Q: What is the target, and where does the binder sit?

A: It is protein H of the glycine cleavage system from Limosilactobacillus. The binder, a nanobody, sits on strands and neighbouring loops that mix hydrophobic and acidic side chains. Every structure and binding effect here is computed, not measured.

Q: Here is the target: MKTMDEYDDWWLVKEPSQEGTMVTIGFLSSRIQEWGHLLFLDLPMVGAILNRGDLFVSIEAANAITFSASPVTGKIIAINPALNGWVNHQASGSDWLMKLLIKD

And the starting nanobody: DVQLVESGGGLVQPGGSLRLSCAASESLSSIRTVAWYRQGPGEQRELVAVINRYDVTEYADSVKGRFTISRDNAKNMVYLLMSNLRPEDTAVYYCNRNYSGPWGQGTQVTVSS

Predicted starting complex, target first:
Amino acid sequence: MKTMDEYDDWWLVKEPSQEGTMVTIGFLSSRIQEWGHLLFLDLPMVGAILNRGDLFVSIEAANAITFSASPVTGKIIAINPALNGWVNHQASGSDWLMKLLIKD
Amino acid sequence: DVQLVESGGGLVQPGGSLRLSCAASESLSSIRTVAWYRQGPGEQRELVAVINRYDVTEYADSVKGRFTISRDNAKNMVYLLMSNLRPEDTAVYYCNRNYSGPWGQGTQVTVSS
Repeated sequence: MKTMDEYDDWWLVKEPSQEGTMVTIGFLSSRIQEWGHLLFLDLPMVGAILNRGDLFVSIEAANAITFSASPVTGKIIAINPALNGWVNHQASGSDWLMKLLIKD
Repeated sequence: DVQLVESGGGLVQPGGSLRLSCAASESLSSIRTVAWYRQGPGEQRELVAVINRYDVTEYADSVKGRFTISRDNAKNMVYLLMSNLRPEDTAVYYCNRNYSGPWGQGTQVTVSS
């Protein structure tokens, strides 16, 4: 069963999978409005293991240069290629950033 | 492909200070994010401090106010100045480019009286 939640800078959608819970995350629209349009995101590689609270992404945006912390503990299994590195379009809160596998 | 090599660890008494060094194999100005991590015995690796190419920094709550991350582009170095060290700061410290493995061997910091 899919569930949706919000934590800090992030929306999260959790859904079951064969290997545990898959979590898709993206930035809240309110954060993108605050930071301005996204210019560059410095993301970890697929396979990286994050702990909740780790400052894992560097955000370069029109009105901010900052970091965001991981909302979950898990392994990155997918990254949205349109949001990895230079962001050549106007990203929104509906854009997913990455998918992680968590094992509670 | 950037290599980051840690050094500067050692044995220090509680309340003491130590500066760790991270030498980059490429020009540091082209590296967007560098962070220090640590791993104590039987623990998961945790982020300690992060700095980006614009010198924006952030710290784990456990070290805020005691540790300072900085970079020197002319020397191709990232530093971690650790002050007011406590026994719980004992760990192997690693520098890495935004969780981009493989991890180096790290440098041991031991805080003991």

Numbering runs sequentially along each chain, with no antibody scheme. In CDR3, the binder's Asn98 hydrogen-bonds to the backbone of target Asp42 and Phe56. What does Asn98Leu do?

A: Predicted binding is essentially unchanged, so Asn stays. Leu rests against target Phe56 and Val57, perhaps making up for the lost hydrogen bonds.

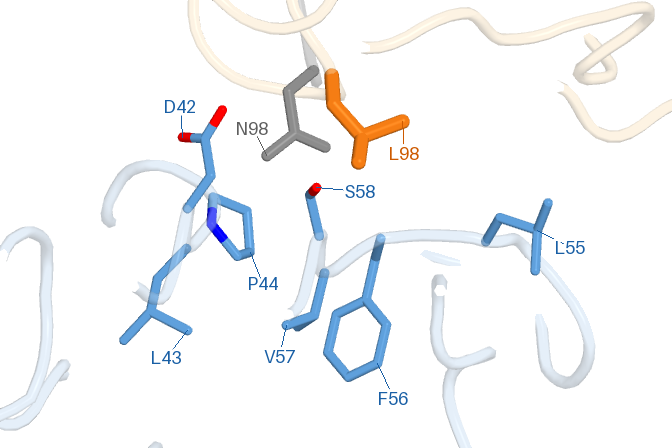
Asn98Leu near target Asp42, Phe56 and Val57, with the old side chain gray, the new one orange and target residues blue. Here and below, any dashes link polar atoms that lie close in one sampled model; the description keeps to bonds found in a majority of the models.

Q: Next door, Tyr99 lies against target Pro44, Leu50 and Phe56 and hydrogen-bonds to Asp54. What about Tyr99Val?

A: It reduces predicted binding, and the mutant cannot be placed reliably. Val is probably too short to span that patch, and it has no hydroxyl for Asp54.

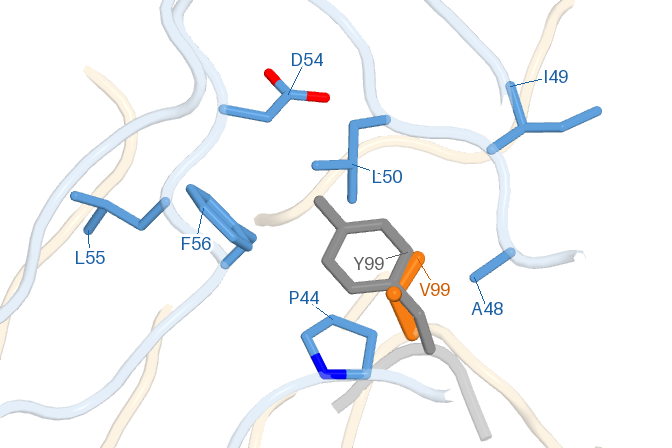
Tyr99Val with target Pro44, Leu50, Asp54 and Phe56.

Q: And Asn98Pro, replacing the side chain that bonds to the target's backbone?

A: Predicted binding is reduced, again with an uncertain pose. Proline cannot donate hydrogen bonds and may distort the loop.

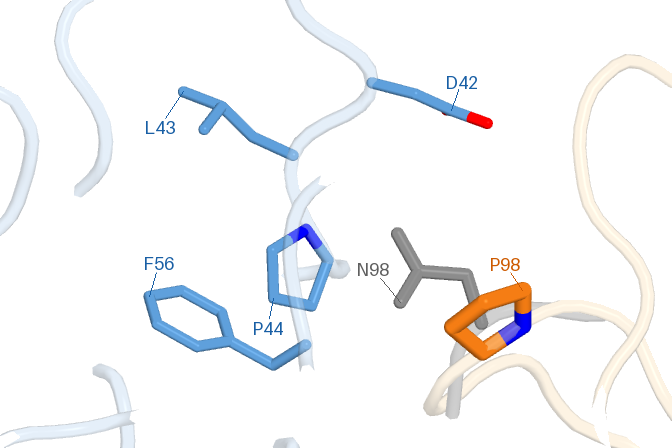
Asn98Pro beside target Asp42 and Phe56.

Q: What if the same backbone-bonding residue changes by Asn98Trp?

A: Predicted binding improves, making this the best design so far. Trp keeps a hydrogen bond to the backbone of target Asp42 and spreads over Pro44, the stretch from Leu55 to Ser58, and Phe67. The indole seems to combine Asn's donor ability with broad hydrophobic coverage.

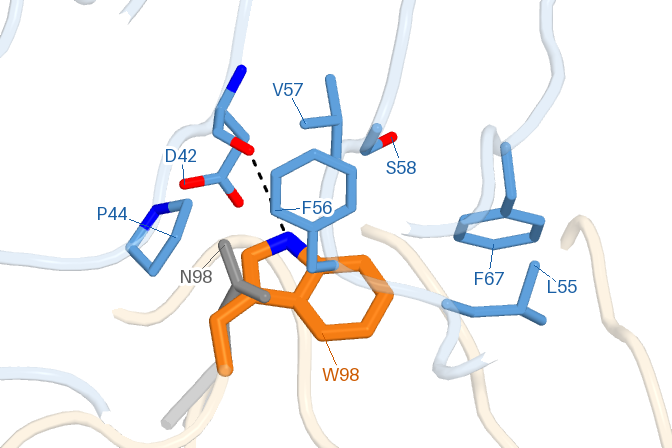
Asn98Trp among target Asp42, Pro44, Phe56 and Phe67.

Q: In CDR2, Arg53 forms a salt bridge with target Glu60, and Val56 touches Ile65 and Phe67. How does Arg53Gly + Val56Phe fare?

A: Predicted binding is about level, and neither mutation is kept. Gly only grazes Glu60, and the binder's Tyr54 loses its hydrogen bond there. However, its Arg32 takes up a salt bridge to Glu60, and the new Phe also reaches target Thr66, so gains and losses may cancel.

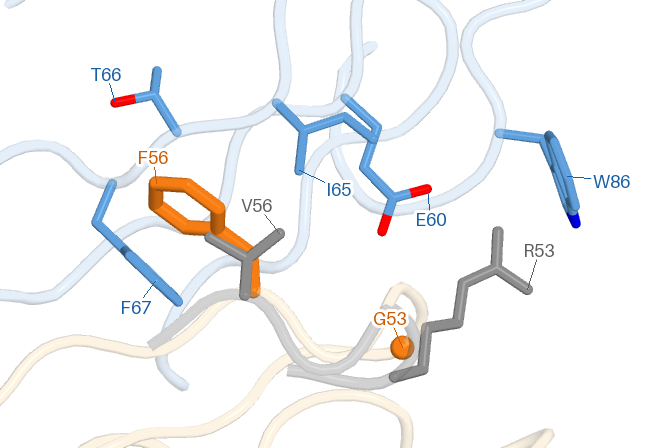
Arg53Gly + Val56Phe with target Glu60, Ile65, Thr66 and Phe67.

Q: Arg32, in CDR1, leans on target Phe40. What comes of Arg32Phe?

A: There is no real change in predicted binding, so Arg remains. Phe contacts target Phe40 and Asp42, suggesting that a ring can stand in for Arg's long chain.

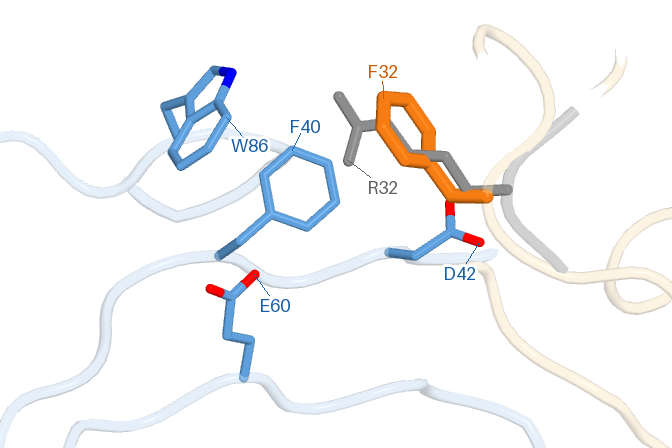
Arg32Phe beside target Phe40 and Asp42.

Q: Asn52, in CDR2, hydrogen-bonds to target Ser58 and touches Phe67. What does Asn52Phe do?

A: Predicted binding is reduced. The ring touches both residues but cannot make the hydrogen bond, and the binder's Val50 and Trp98 lose contact with Phe67. It probably crowds them out.

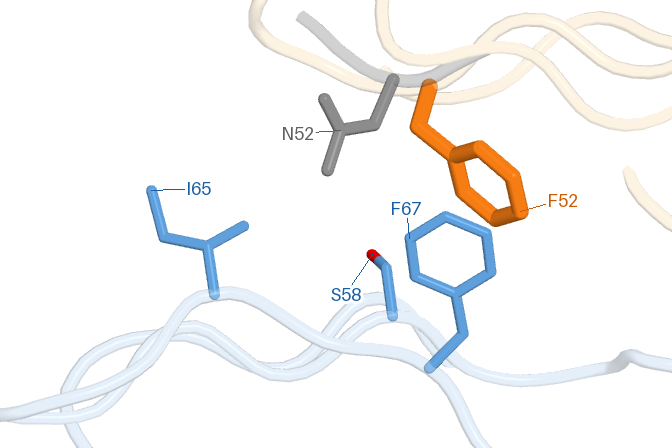
Asn52Phe near target Ser58 and Phe67.

Q: And Asn52Lys, at the same contact with Ser58 and Phe67?

A: Here predicted binding is sharply reduced. Lys keeps the Ser58 bond and adds a salt bridge to target Glu60, but the binder's Tyr54 loses its Glu60 bond and Ile65 contact, and its Arg97 loses a salt bridge to Asp42. Both replacements suggest that a larger residue at 52 disturbs other contacts.

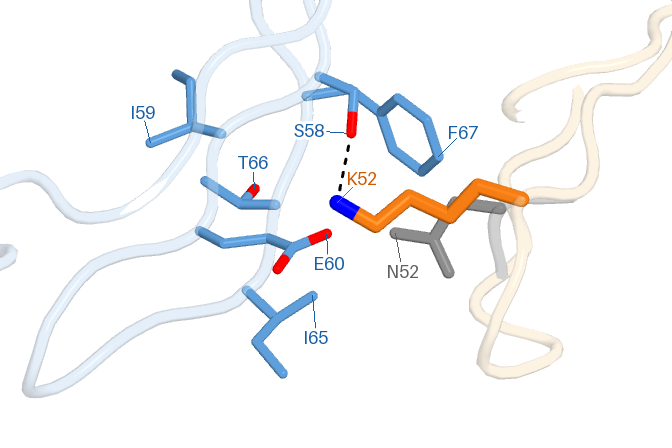
Asn52Lys with target Ser58, Glu60 and Phe67.

Q: Ser100, in CDR3, rests on target Met45. What about Ser100Val?

A: The mutation reduces predicted binding. Val still touches Met45, so the contacts do not explain the drop.

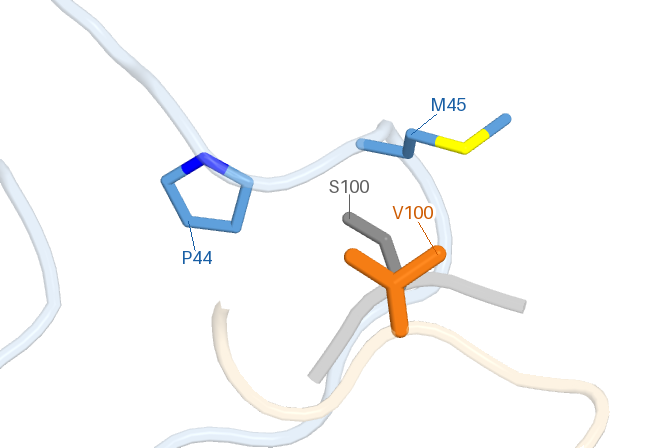
Ser100Val beside target Pro44 and Met45.

Q: Trp98 bonds to the backbone of target Asp42 and covers the surface around Phe56. What happens with Trp98Gly?

A: Predicted binding is greatly reduced, and no dependable pose emerges. Removing the side chain presumably leaves the middle of the interface empty.

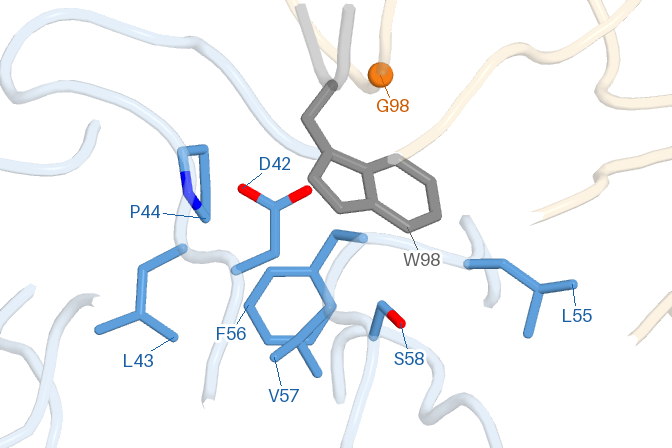
Trp98Gly with target Asp42, Pro44 and Leu55 to Ser58.

Q: How about Val56Ile, where the binder's Val meets target Ile65 and Phe67?

A: Predicted binding is virtually unchanged, and Val stays. Ile meets the same partners, so its extra carbon apparently adds little.

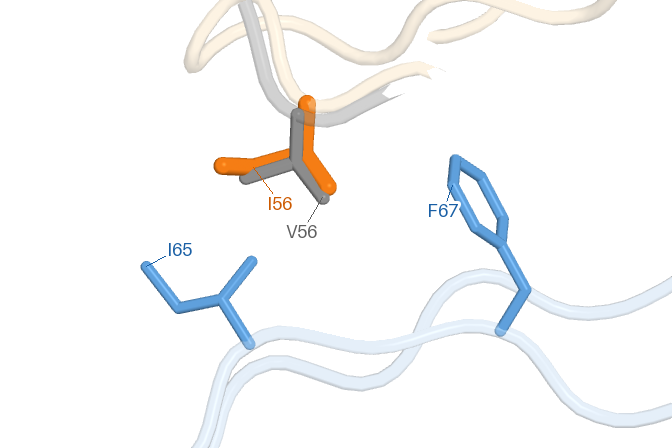
Val56Ile against target Ile65 and Phe67.

Q: In the best design so far, Tyr99 touches target Leu50 and hydrogen-bonds to Asp54. What does Tyr99Trp give?

A: Predicted binding is improved, and this mutation is carried forward with Trp98. The new ring covers target Leu50, Asp54 and Phe56 and hydrogen-bonds to the backbone of Leu55. The binder's Trp98 also reaches Leu43, and its Arg32 pairs with Glu60. A larger ring that still donates a hydrogen bond likely fits this patch more fully.

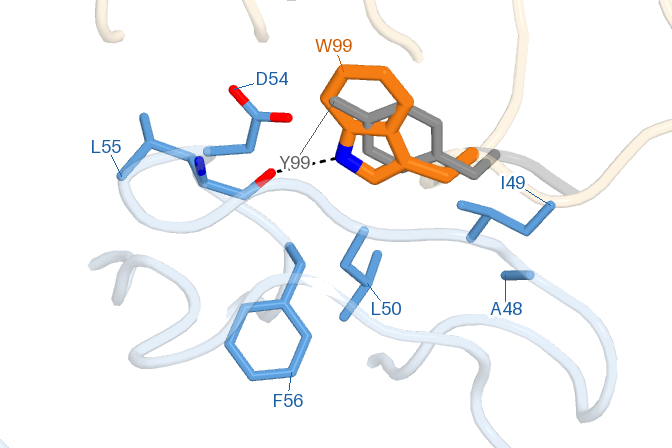
Tyr99Trp with target Leu50, Asp54, Leu55 and Phe56.

Q: With Trp98 now spanning target Asp42 to Pro44, Leu55 to Ser58, and Phe67, what does Trp98Pro do?

A: It reduces predicted binding heavily. Pro touches only Phe56, while the binder's Arg32 loses its Glu60 salt bridge and its Ser100 loses a hydrogen bond to the Met45 backbone. Lost coverage and a constrained loop could both contribute.

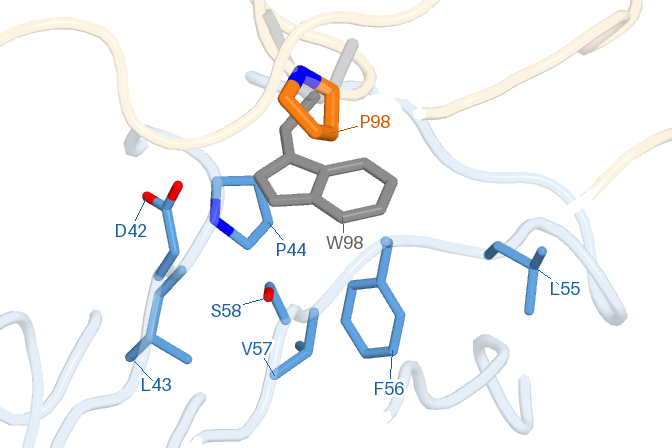
Trp98Pro near target Asp42, Pro44 and Phe56.

Q: Val50, in CDR2, touches target Phe67, as does the wide-reaching Trp98. What about Val50Tyr + Trp98Lys?

A: Predicted binding is much reduced, and the pose is too uncertain to read. Losing the indole is a plausible cause, given the other replacements of Trp98, but Tyr50 could also be responsible.

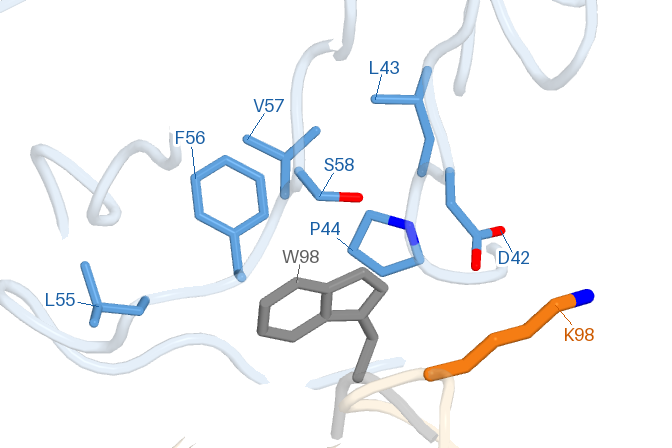
Trp98Lys with target Asp42, Pro44 and Phe56.

Q: Tyr54, in CDR2, hydrogen-bonds to target Glu60 and touches Ile65. Ser100 contacts Met45 and bonds to its backbone. How does Tyr54Ile + Ser100Asn fare?

A: Predicted binding is greatly improved, giving a new best design so far. Ile lies against Glu60 and Ile65, and Asn against Met45, both without the old hydrogen bonds. The binder's Arg53 gains contact with target Phe40 and Trp86, though its Arg32 loses the Glu60 salt bridge and its Val56 leaves Phe67. The smaller Ile may let CDR2 settle differently, but neither mutation can be credited alone.

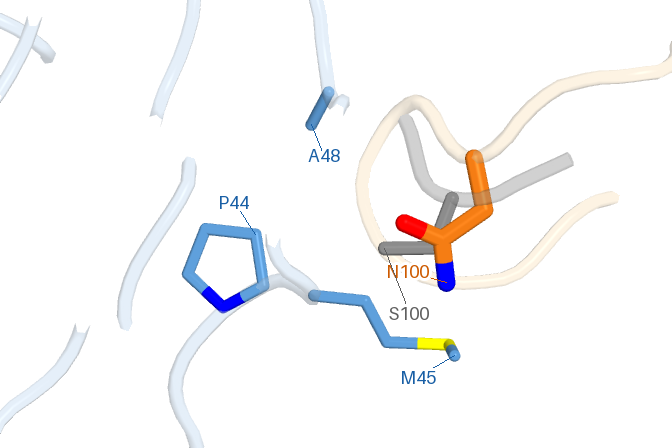
Ser100Asn near target Pro44, Met45 and Ala48.

Q: From those contacts, Ile54 on target Glu60 and Ile65 and Asn100 on Met45, what does Ile54Tyr + Asn100His do?

A: Predicted binding is strongly reduced. Tyr regains its Glu60 hydrogen bond, and His touches target Pro44 and Met45 and bonds to the Leu43 backbone. Despite other gains, the binder's Thr33 loses its backbone hydrogen bond to Asp42, and its Asn52 loses the bond to Ser58. The bulkier pair may shift the binder, though their effects cannot be separated.

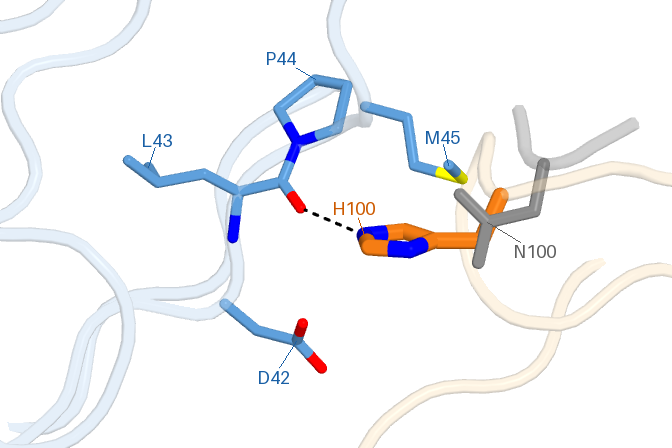
Asn100His with target Leu43, Pro44 and Met45, the old binder laid onto the new pose.

Q: Which design is best overall?

A: The one with Tyr54Ile + Asn98Trp + Tyr99Trp + Ser100Asn. Its predicted binding is greatly improved over the start, and its modelled interface is confident.

Its sequence is: DVQLVESGGGLVQPGGSLRLSCAASESLSSIRTVAWYRQGPGEQRELVAVINRIDVTEYADSVKGRFTISRDNAKNMVYLLMSNLRPEDTAVYYCNRWWNGPWGQGTQVTVSS

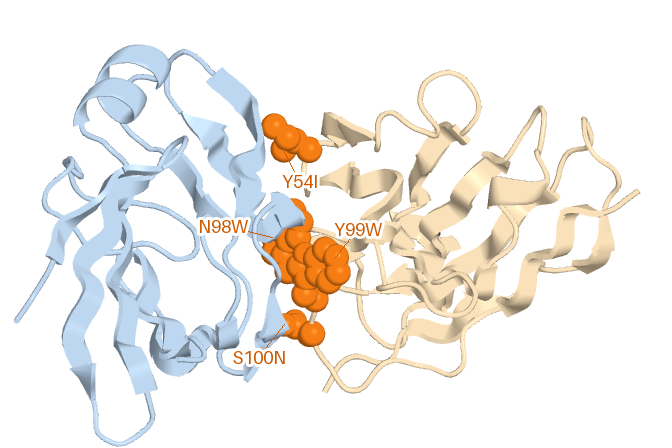
The final complex, with the target pale blue, the binder pale orange and side chains that differ from the start as orange spheres.

Q: What does this target want from a binder?

A: The predictions favor Trp at binder positions 98 and 99, covering the hydrophobic surface around target Leu50, Phe56 and Phe67 while hydrogen-bonding to exposed backbone. They favor compact, polar Asn52 at target Ser58, and Ile54 and Asn100 as a pair. Around this core, the binder's Thr33 and Arg97 hold target Asp42, and its Arg53 pairs with Glu60. Binder positions 32 and 56 tolerate the hydrophobic swaps tried.

They disfavor Gly or Pro at 98, Val at 99 or 100, and bulky side chains at 52. An added salt bridge or hydrogen bond is no sure gain when existing contacts are lost along with it.